The binder covers a surface of the target, a DUF1735 domain-containing protein from Cytophagales, made up of an exposed strand, a nearby proline-containing loop and a patch of mixed polar and hydrophobic side chains. The binder's first strand pairs with the exposed strand, while its helix lies across the patch.

Target sequence: MKKLLPYSLLLGIMLLATACFKDLEITYDGPAQVEFETAVRSNPAVGLTFPLVASANSVTLAPTLTTQLNLVGPQRNSELRVKVLVEPTLTTTGANTYTLVNNGEVVIPANSSVGSLSIAVSRASSTTAPIRNLVLTLDSTSTEYKANTNYKRIGFTIRN

Starting binder: MKYKYTILDKDKIEIFEEDDDIKIFAARVKDENGKEYFVLFVYNKKTKKVIPHSPPDGKMSKEEALIYGKARKNIFKQ

This is the structural model for those sequences.
């Protein structure tokens, strides 16, 4: 009798855990959101609400950076176009130090949950030039998605 | 917008974390277009709402699921 009770209780507990999902259908109801993956994965930089990533440009290196965007919500049957903007009040790097590929328009393909932005960064003017910030934000005026308030910004450090 | 997923195998649902408010679990689903893939769900137990996330390669480690789960908890607090 003792041994049968523990097994019956364990089986009942397992059935209750799986019974939480007896409903075979799960419904999402809300606007899709878009975010920077790095903003999700990284803590904000000290004194900021978003992370900073080193571009690692130098007098000999003009890197092309990539940064991933995530679709939070159902995958779509059609592409989603997301505009990435330079945040002018937070950006301190010279305008000639970077170029957003495709003017900051990112495509999240149909049947996908990710897209990528490429950023061309110039060579540094000298080894002692100041390091300044490029701050990017997701366009929040779209009717097709919301920019995720917590993860809509990312920064890159660029030696000017 | 409303969107429905059908869970394909209830016995293979993987629960990463659960507390009084939130359940973070992954399931293989069929979507409204008949496509089958892996989805991470963050389920709000009070509102009965979910936030789905589909990893790009159809795989997600427990560490990644907890990172995304924490991020989605913050969305529910907005």
């Amino acid at each position: 009798m003792k041994k049968l009770l523990p097994y019956s209780l364990l089986l009942g507990i397992m059935l209750l855990a799986t019974a939480c999902f007896k409903d075979l259908e799960i419904t999402y109801d809300g606007p899709a959101q878009v975010e920077f993956e790095t903003a999700v994965r990284s803590n904000p930089a000290v004194g900021l609400t978003f992370p900073l990533v080193a571009s690692a440009n130098s007098v000999t290196l003009a890197p092309t950076l990539t940064t991933q965007l995530n679709l939070v919500g159902p995958q779509r049957n059609s592409e989603l176009r997301v505009k990435v903007l330079v945040e002018p009040t937070l950006t301190t790097t010279g305008a000639n130090t970077y170029t957003l590929v495709n003017n900051g328009e990112v495509v999240i393909p149909a049947n996908s949950s990710v897209g990528s932005l490429s950023i061309a960064v110039s060579r540094a003017s000298s080894t002692t030039a100041p390091i300044r910030n490029l701050v990017l934000t997701l366009d929040s005026t779209s009717t097709e998605y919301k920019a995720n308030t917590n993860y809509k910004r990312i920064g890159f450090t660029i030696r000017n | 917008m409303k969107y429905k997923y059908t869970i394909l195998d209830k016995d293979k649902i993987e629960i990463f974390e659960e507390d009084d408010d939130i359940k973070i679990f992954a399931a293989r689903v069929k979507d409204e277009n008949g496509k089958e893939y892996f989805v991470l769900f963050v389920y709000n137990k009070k509102t009965k709402k979910v936030i789905p996330h589909s990893p790009p390669d159809g795989k997600m480690s427990k560490e990644e699921a907890l990172i995304y789960g924490k991020a989605r908890k913050n969305i529910f607090k907005q």

All structures and binding effects described here are computed, and none has been measured. Each mutant is built on and compared with the current lead, initially the starting binder. Residues belong to the binder unless marked as the target's.

What does Phe25Tyr + Glu64Asp do? Phe25, on strand 3, rests against target Ile26, and Glu64, on the helix, lies against target Arg41 and forms a salt bridge with it.

Result: The pair is predicted to improve binding and becomes the current lead. Tyr25 still meets target Ile26, the shorter Asp64 keeps the salt bridge, and Gln78 gains a hydrogen bond to target Lys146. Both mutations largely preserve the local chemistry, and either could be responsible.

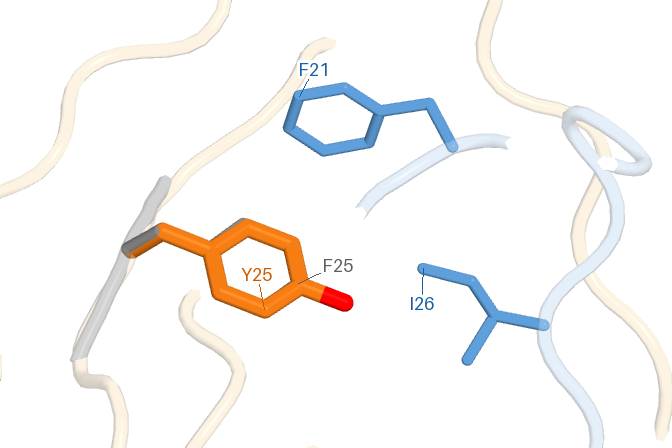
Phe25Tyr near target Phe21 and Ile26, with the old side chain gray, the new one orange and target residues blue. Here and below, any dashes link polar atoms that lie close in one sampled model; a bond that most other predictions lack is treated as absent in the text.

How does His53Gln + Asn74Lys fare? His53, on strand 5, contacts target Asn70, while Asn74, on the helix, hydrogen-bonds to target Asn150 and Tyr151.

Result: This mutant is expected to reduce affinity sharply. Gln53 only grazes target Leu71 and Val72, and Lys74 touches target Asn150 without either hydrogen bond. Losing those polar links may contribute.

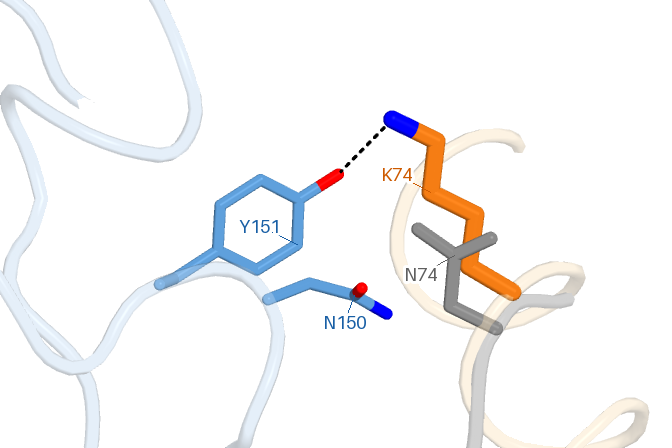
Asn74Lys beside target Asn150 and Tyr151.

What follows from Tyr3Trp + Ala71Met? Tyr3, on strand 1, pairs its backbone with target Tyr28 and leans on target Pro74. Ala71, on the helix, meets target Tyr151.

Result: These mutations are expected to hurt. Trp3 keeps the pairing and adds contacts, but Met71 turns to target Val40, and Pro52 loses its backbone hydrogen bond to target Gly73. The extra bulk may unsettle neighbouring contacts.

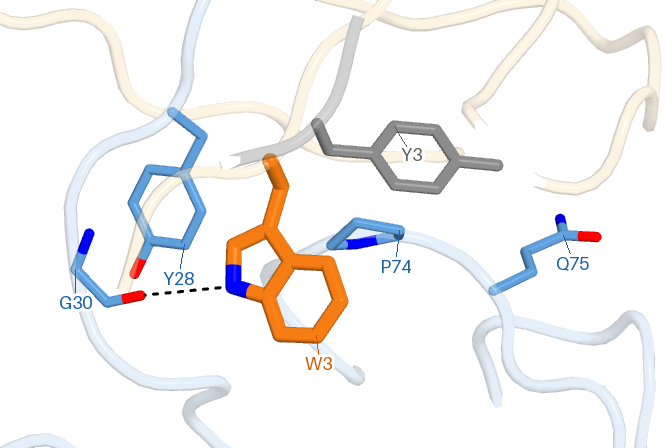
Tyr3Trp among target Tyr28, Gly30, Pro74 and Gln75.

What about Phe41Val + Ala71Lys? Phe41, on strand 4, sits against target Ile26, as Ala71 does against target Tyr151.

Result: The combination is predicted to impair binding. Val41 still reaches target Ile26, though Tyr25 no longer does. Lys71 contacts target Val40 and hydrogen-bonds to target Asn43 and, through its backbone, target Tyr151. Both long replacements for Ala71 give up its original packing, suggesting that a small residue fits better, although neither is tested alone.

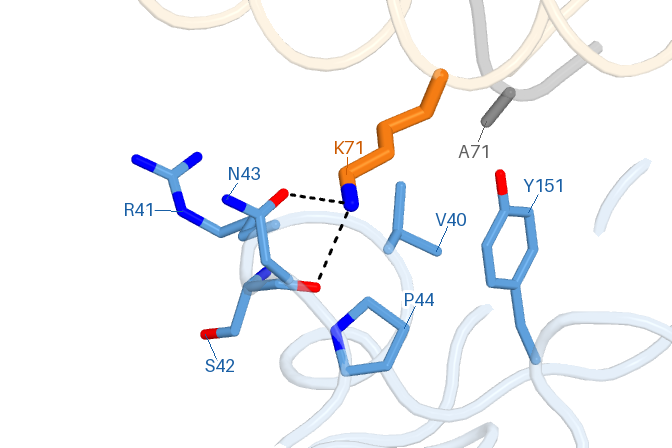
Ala71Lys with target Val40, Asn43 and Tyr151.

How does Met1His + Lys35Glu compare? The terminal Met1 shares a backbone hydrogen bond with target Gly30, and Lys35, on strand 4, touches target Asn111.

Result: It is expected to hurt considerably. His1 loses the backbone bond, and Glu35 scarcely reaches target Asn111. Fraying at the end of the paired strands could be the cause, as could the charge reversal.

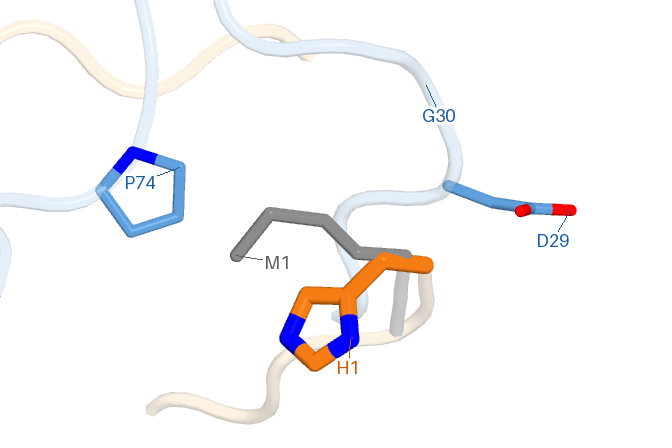
Met1His near target Asp29, Gly30 and Pro74.

What happens with Tyr3Glu + Tyr68Thr? Tyr3 lies on target Pro74, while Tyr68, on the helix, hydrogen-bonds to target Glu37 and Arg41 and presses against target Glu37 and Val40.

Result: The mutations are predicted to impair binding severely. No reliable bound arrangement emerges, so new contacts cannot be described. Removing two aromatic rings plausibly weakens both the strand and helix sides of the interface.

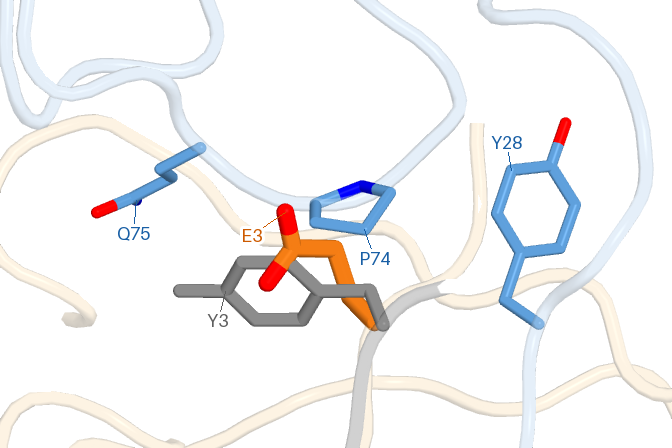
Tyr3Glu with target Tyr28, Pro74 and Gln75.

What is the effect of Pro55Val + Asn74Lys + Lys77Glu? Pro55, in a loop, brushes target Ser113. On the helix, Asn74 bonds to target Asn150 and Tyr151, and Lys77 has no lasting partner on the target.

Result: Together they are expected to enhance affinity, and all three carry forward. Val55 and Glu77 make no persistent target contact, Lys74 only skims its predecessor's partners, and Gln78 gains a hydrogen bond to target Thr149. These contacts do not readily explain the gain, but the Asn74 hydrogen bonds appear dispensable here.

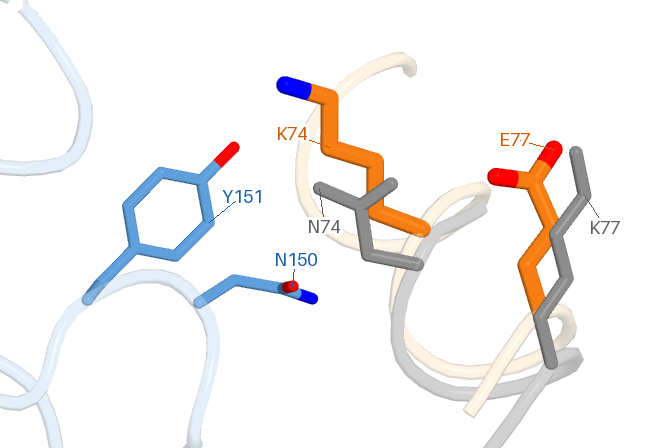
Asn74Lys and Lys77Glu with target Asn150 and Tyr151.

Where does Tyr3Arg + Ile51Leu stand? Tyr3 pairs with target Tyr28, and Ile51, on strand 5, lightly touches target Tyr28 and Val72.

Result: This pair is expected to reduce affinity greatly. Leu51 settles against target Tyr28. Arg3 still meets target Pro74, but bonds to the backbone of target Gln75 and abandons the strand pairing, while Met1 loses its bond to target Gly30. The start of strand 1 probably slips out of place.

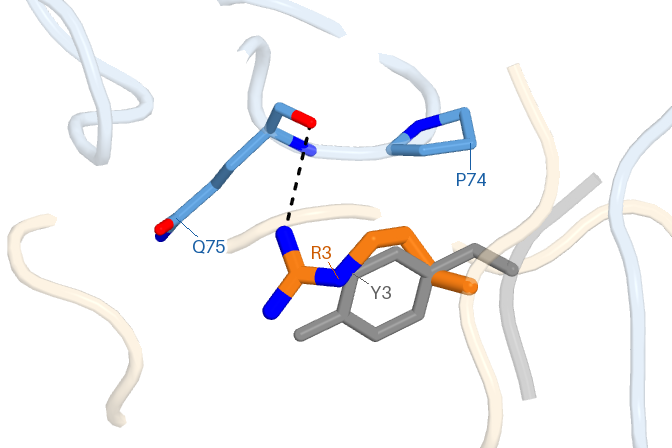
Tyr3Arg near target Pro74 and Gln75, with the old binder laid onto the new pose.

What comes of His53Gln + Ser54Ala? These neighbours on strand 5 contact target Asn70 and Gln75, respectively.

Result: They are expected to help, and they join the current lead. Gln53 has no steady partner, Ala54 stays against target Gln75, and Tyr3 gains packing against target Tyr28. The current lead now holds both His53Gln and Asn74Lys, a pair predicted to be very costly on its own, so their effect seems to depend on the accompanying mutations.

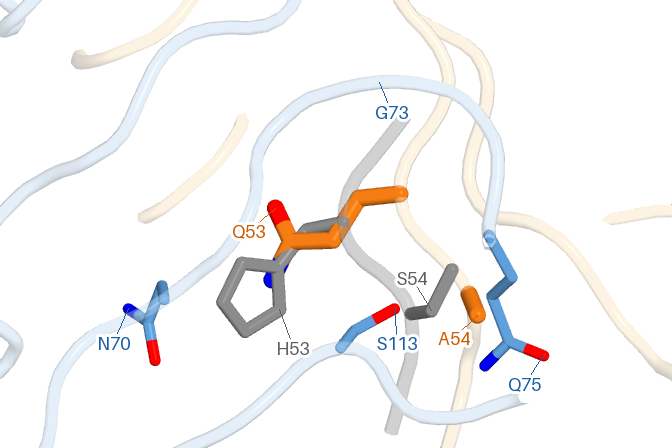
His53Gln and Ser54Ala among target Asn70, Gly73, Gln75 and Ser113.

How does Tyr3His + Tyr37His perform? Tyr3 now rests on target Tyr28 and Pro74, while Tyr37, on strand 4, grazes target Gln75.

Result: Predicted binding is essentially unchanged, and the current lead stays. His3 keeps the backbone pairing and the contact with target Pro74, and His37 remains marginal. A smaller aromatic ring appears adequate at position 3.

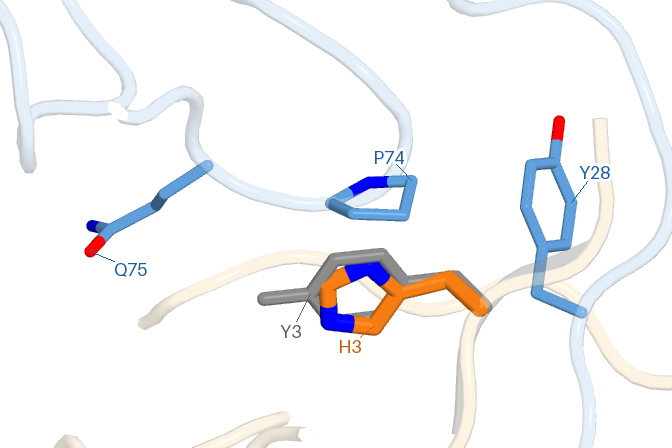
Tyr3His beside target Tyr28, Pro74 and Gln75.

What does Lys23Leu + Tyr37Arg + Arg72Tyr change? Lys23, on strand 3, has no regular target contact, and Tyr37 skims target Gln75. Arg72, on the helix, forms a salt bridge with target Glu35 and touches target Val72.

Result: The trio is predicted to impair binding substantially, despite fresh contacts. Leu23 meets target Cys20, Arg37 hydrogen-bonds to target Gln75 and Asn111, and Tyr72 hydrogen-bonds to target Glu35. Elsewhere, Lys2 loses a salt bridge to target Asp29 and Gln78 its bond to target Thr149. The contacts offer no clear cause.

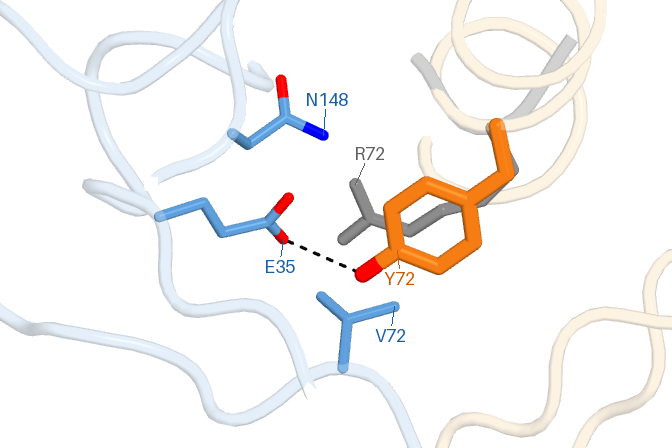
Arg72Tyr with target Glu35, Val72 and Asn148.

And Tyr37Thr + Pro52Val + Tyr68Lys? Tyr37 is peripheral, while Pro52, on strand 5, nestles against target Tyr28 and Gly73. Tyr68 covers target Glu37 and Val40, hydrogen-bonding to the former.

Result: This mutant is expected to hurt badly. Thr37 loses touch, Val52 keeps the proline's contacts and adds target Pro74, and Lys68 forms a salt bridge with target Glu37. Gln78 loses bonds to target Asn148 and Thr149. A charge pair may be a poor substitute for the Tyr68 ring, though losing proline's rigidity could also matter.

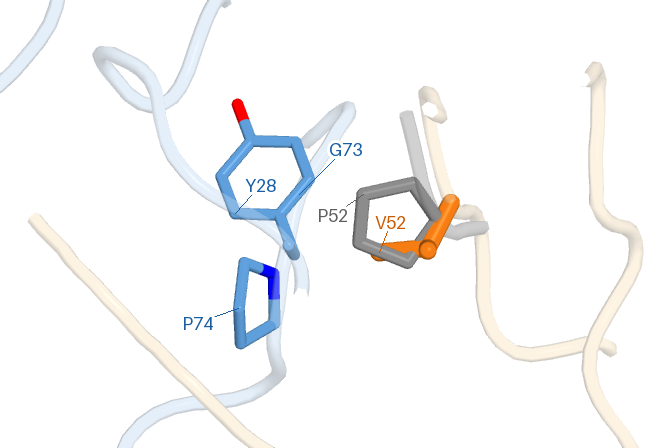
Pro52Val beside target Tyr28, Gly73 and Pro74.

What happens with Phe38Leu + Arg72Met? Phe38, on strand 4, makes no sustained target contact, while Arg72 engages target Glu35 and Val72.

Result: The two are predicted to improve binding and are kept. Leu38 stays off the interface, and Met72 gives up the salt bridge and only brushes target Val72. Elsewhere, Tyr37 settles onto target Gln75, and Met1 and Gln78 gain hydrogen bonds to target Asp29 and Gln33, respectively. The benefit may be indirect, through a small adjustment in how the binder sits.

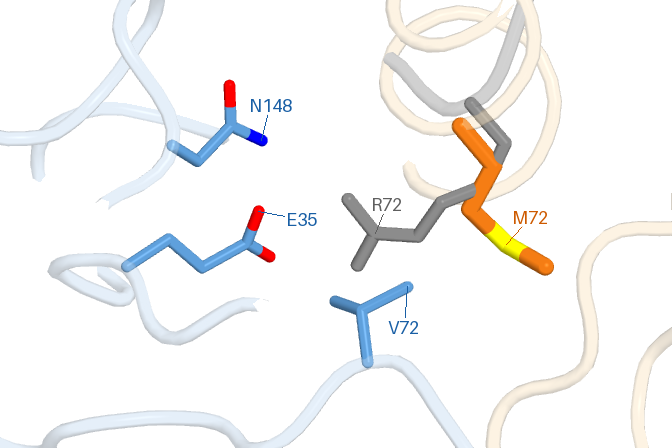
Arg72Met near target Glu35, Val72 and Asn148.

How does Lys10Met + Ile51Thr + Asp64Ala fare? Lys10, in a loop, leans on target Leu24, Ile51 grazes target Tyr28 and Val72, and Asp64 pairs its charge with target Arg41.

Result: These mutations are expected to reduce affinity steeply, and the binder cannot be placed with confidence. Losing the salt bridge is a plausible cause, but a polar threonine in strand 5 or the loop mutation may share the blame.

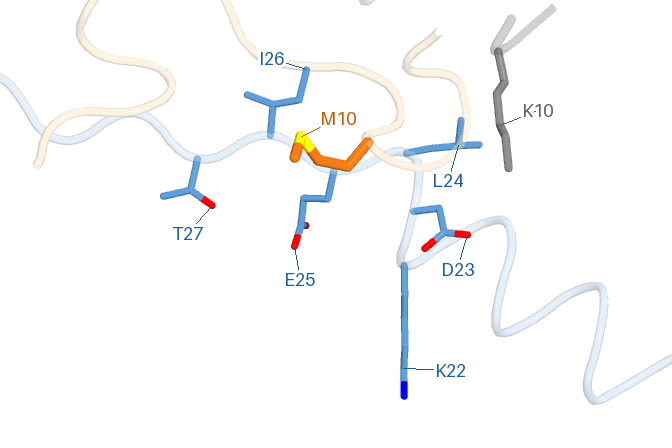
Lys10Met, laid onto the earlier design's pose, with target residues Lys22 to Thr27.

What is the effect of Tyr3Phe + Tyr68Pro? Tyr3 contacts target Tyr28 and Pro74, and Tyr68 contacts target Glu37, Val40 and Arg41.

Result: The pair is predicted to impair binding strongly, and the binder shifts on the target. Phe3 retains the tyrosine's contacts, whereas Pro68 keeps only target Val40. Proline is the likelier culprit, since it removes the hydrogen bonds and tends to disrupt helices.

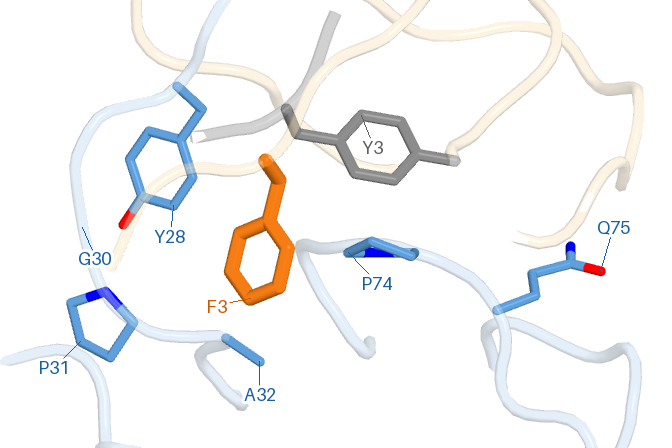
Tyr3Phe among target Tyr28, Gly30, Pro74 and Gln75.

What does Tyr3Ser + Pro52Arg + Asp64Asn do? Tyr3 and Pro52 both rest on target Tyr28 and meet target Pro74 and Gly73, respectively. Asp64 holds the salt bridge to target Arg41.

Result: This set is expected to hurt greatly, leaving no trustworthy model of the complex. It removes a ring, puts a long charged residue at a packed site and neutralizes an acid, any of which might account for the loss.

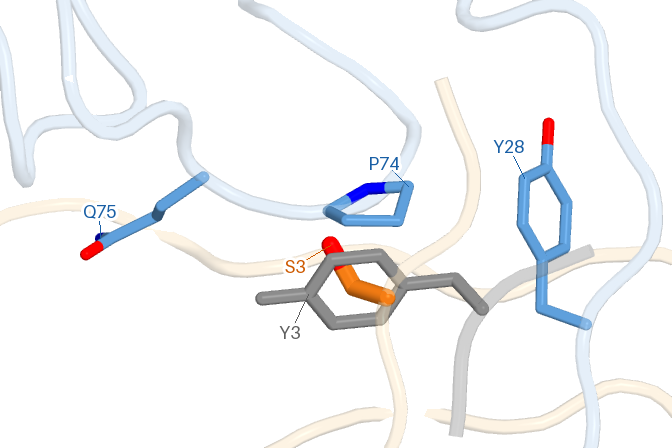
Tyr3Ser, laid onto the earlier design's pose, with target Tyr28, Pro74 and Gln75.

The best design overall carries Phe25Tyr + Phe38Leu + His53Gln + Ser54Ala + Pro55Val + Glu64Asp + Arg72Met + Asn74Lys + Lys77Glu. Its interface is modelled with confidence, and the combined mutations are predicted to improve binding greatly over the start.

Final binder: MKYKYTILDKDKIEIFEEDDDIKIYAARVKDENGKEYLVLFVYNKKTKKVIPQAVPDGKMSKEDALIYGKAMKKIFEQ

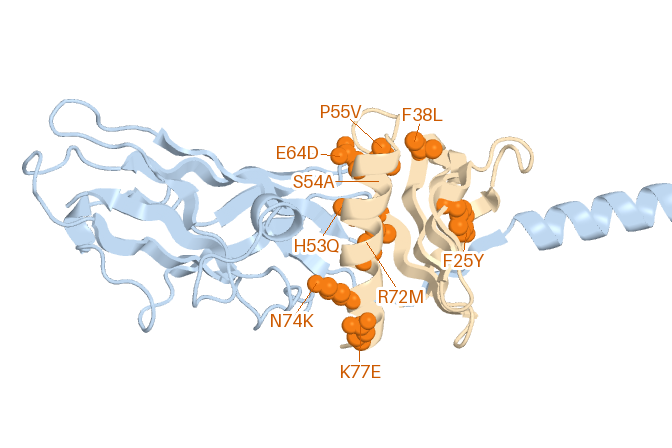
The final complex, with the target pale blue, the binder pale orange and side chains that differ from the start as orange spheres.

What, then, does this target want from a binder? The predictions favor an intact backbone pairing of binder positions 1, 3, 5 and 7 with target Gly30, Tyr28, Ile26 and Leu24. Position 3 suits a moderately sized ring, tyrosine or histidine, against target Pro74. Tyr5, Ile7, Tyr25, Phe41 and Val50 surround target Ile26 with hydrophobic surface, and Pro52 fits against target Tyr28 and Gly73. On the helix, the favored residues are an acid at 64 for target Arg41, tyrosine at 68 for target Glu37 and Val40, and alanine at 71 for target Tyr151. Beyond it, the polar Gln78 bonds to target Gln33, Lys146, Asn148 and Thr149. A salt bridge to target Glu35 appears optional.

The predictions disfavor mutants with charged, tiny or oversized residues at position 3, long side chains at 71, or the loss of Pro52, Tyr68 or the acid at 64. Because mutations always come in groups here, each of these preferences is an inference. Added contacts alone are a poor guide, and the predicted gains come with the strand pairing and these helix anchors preserved.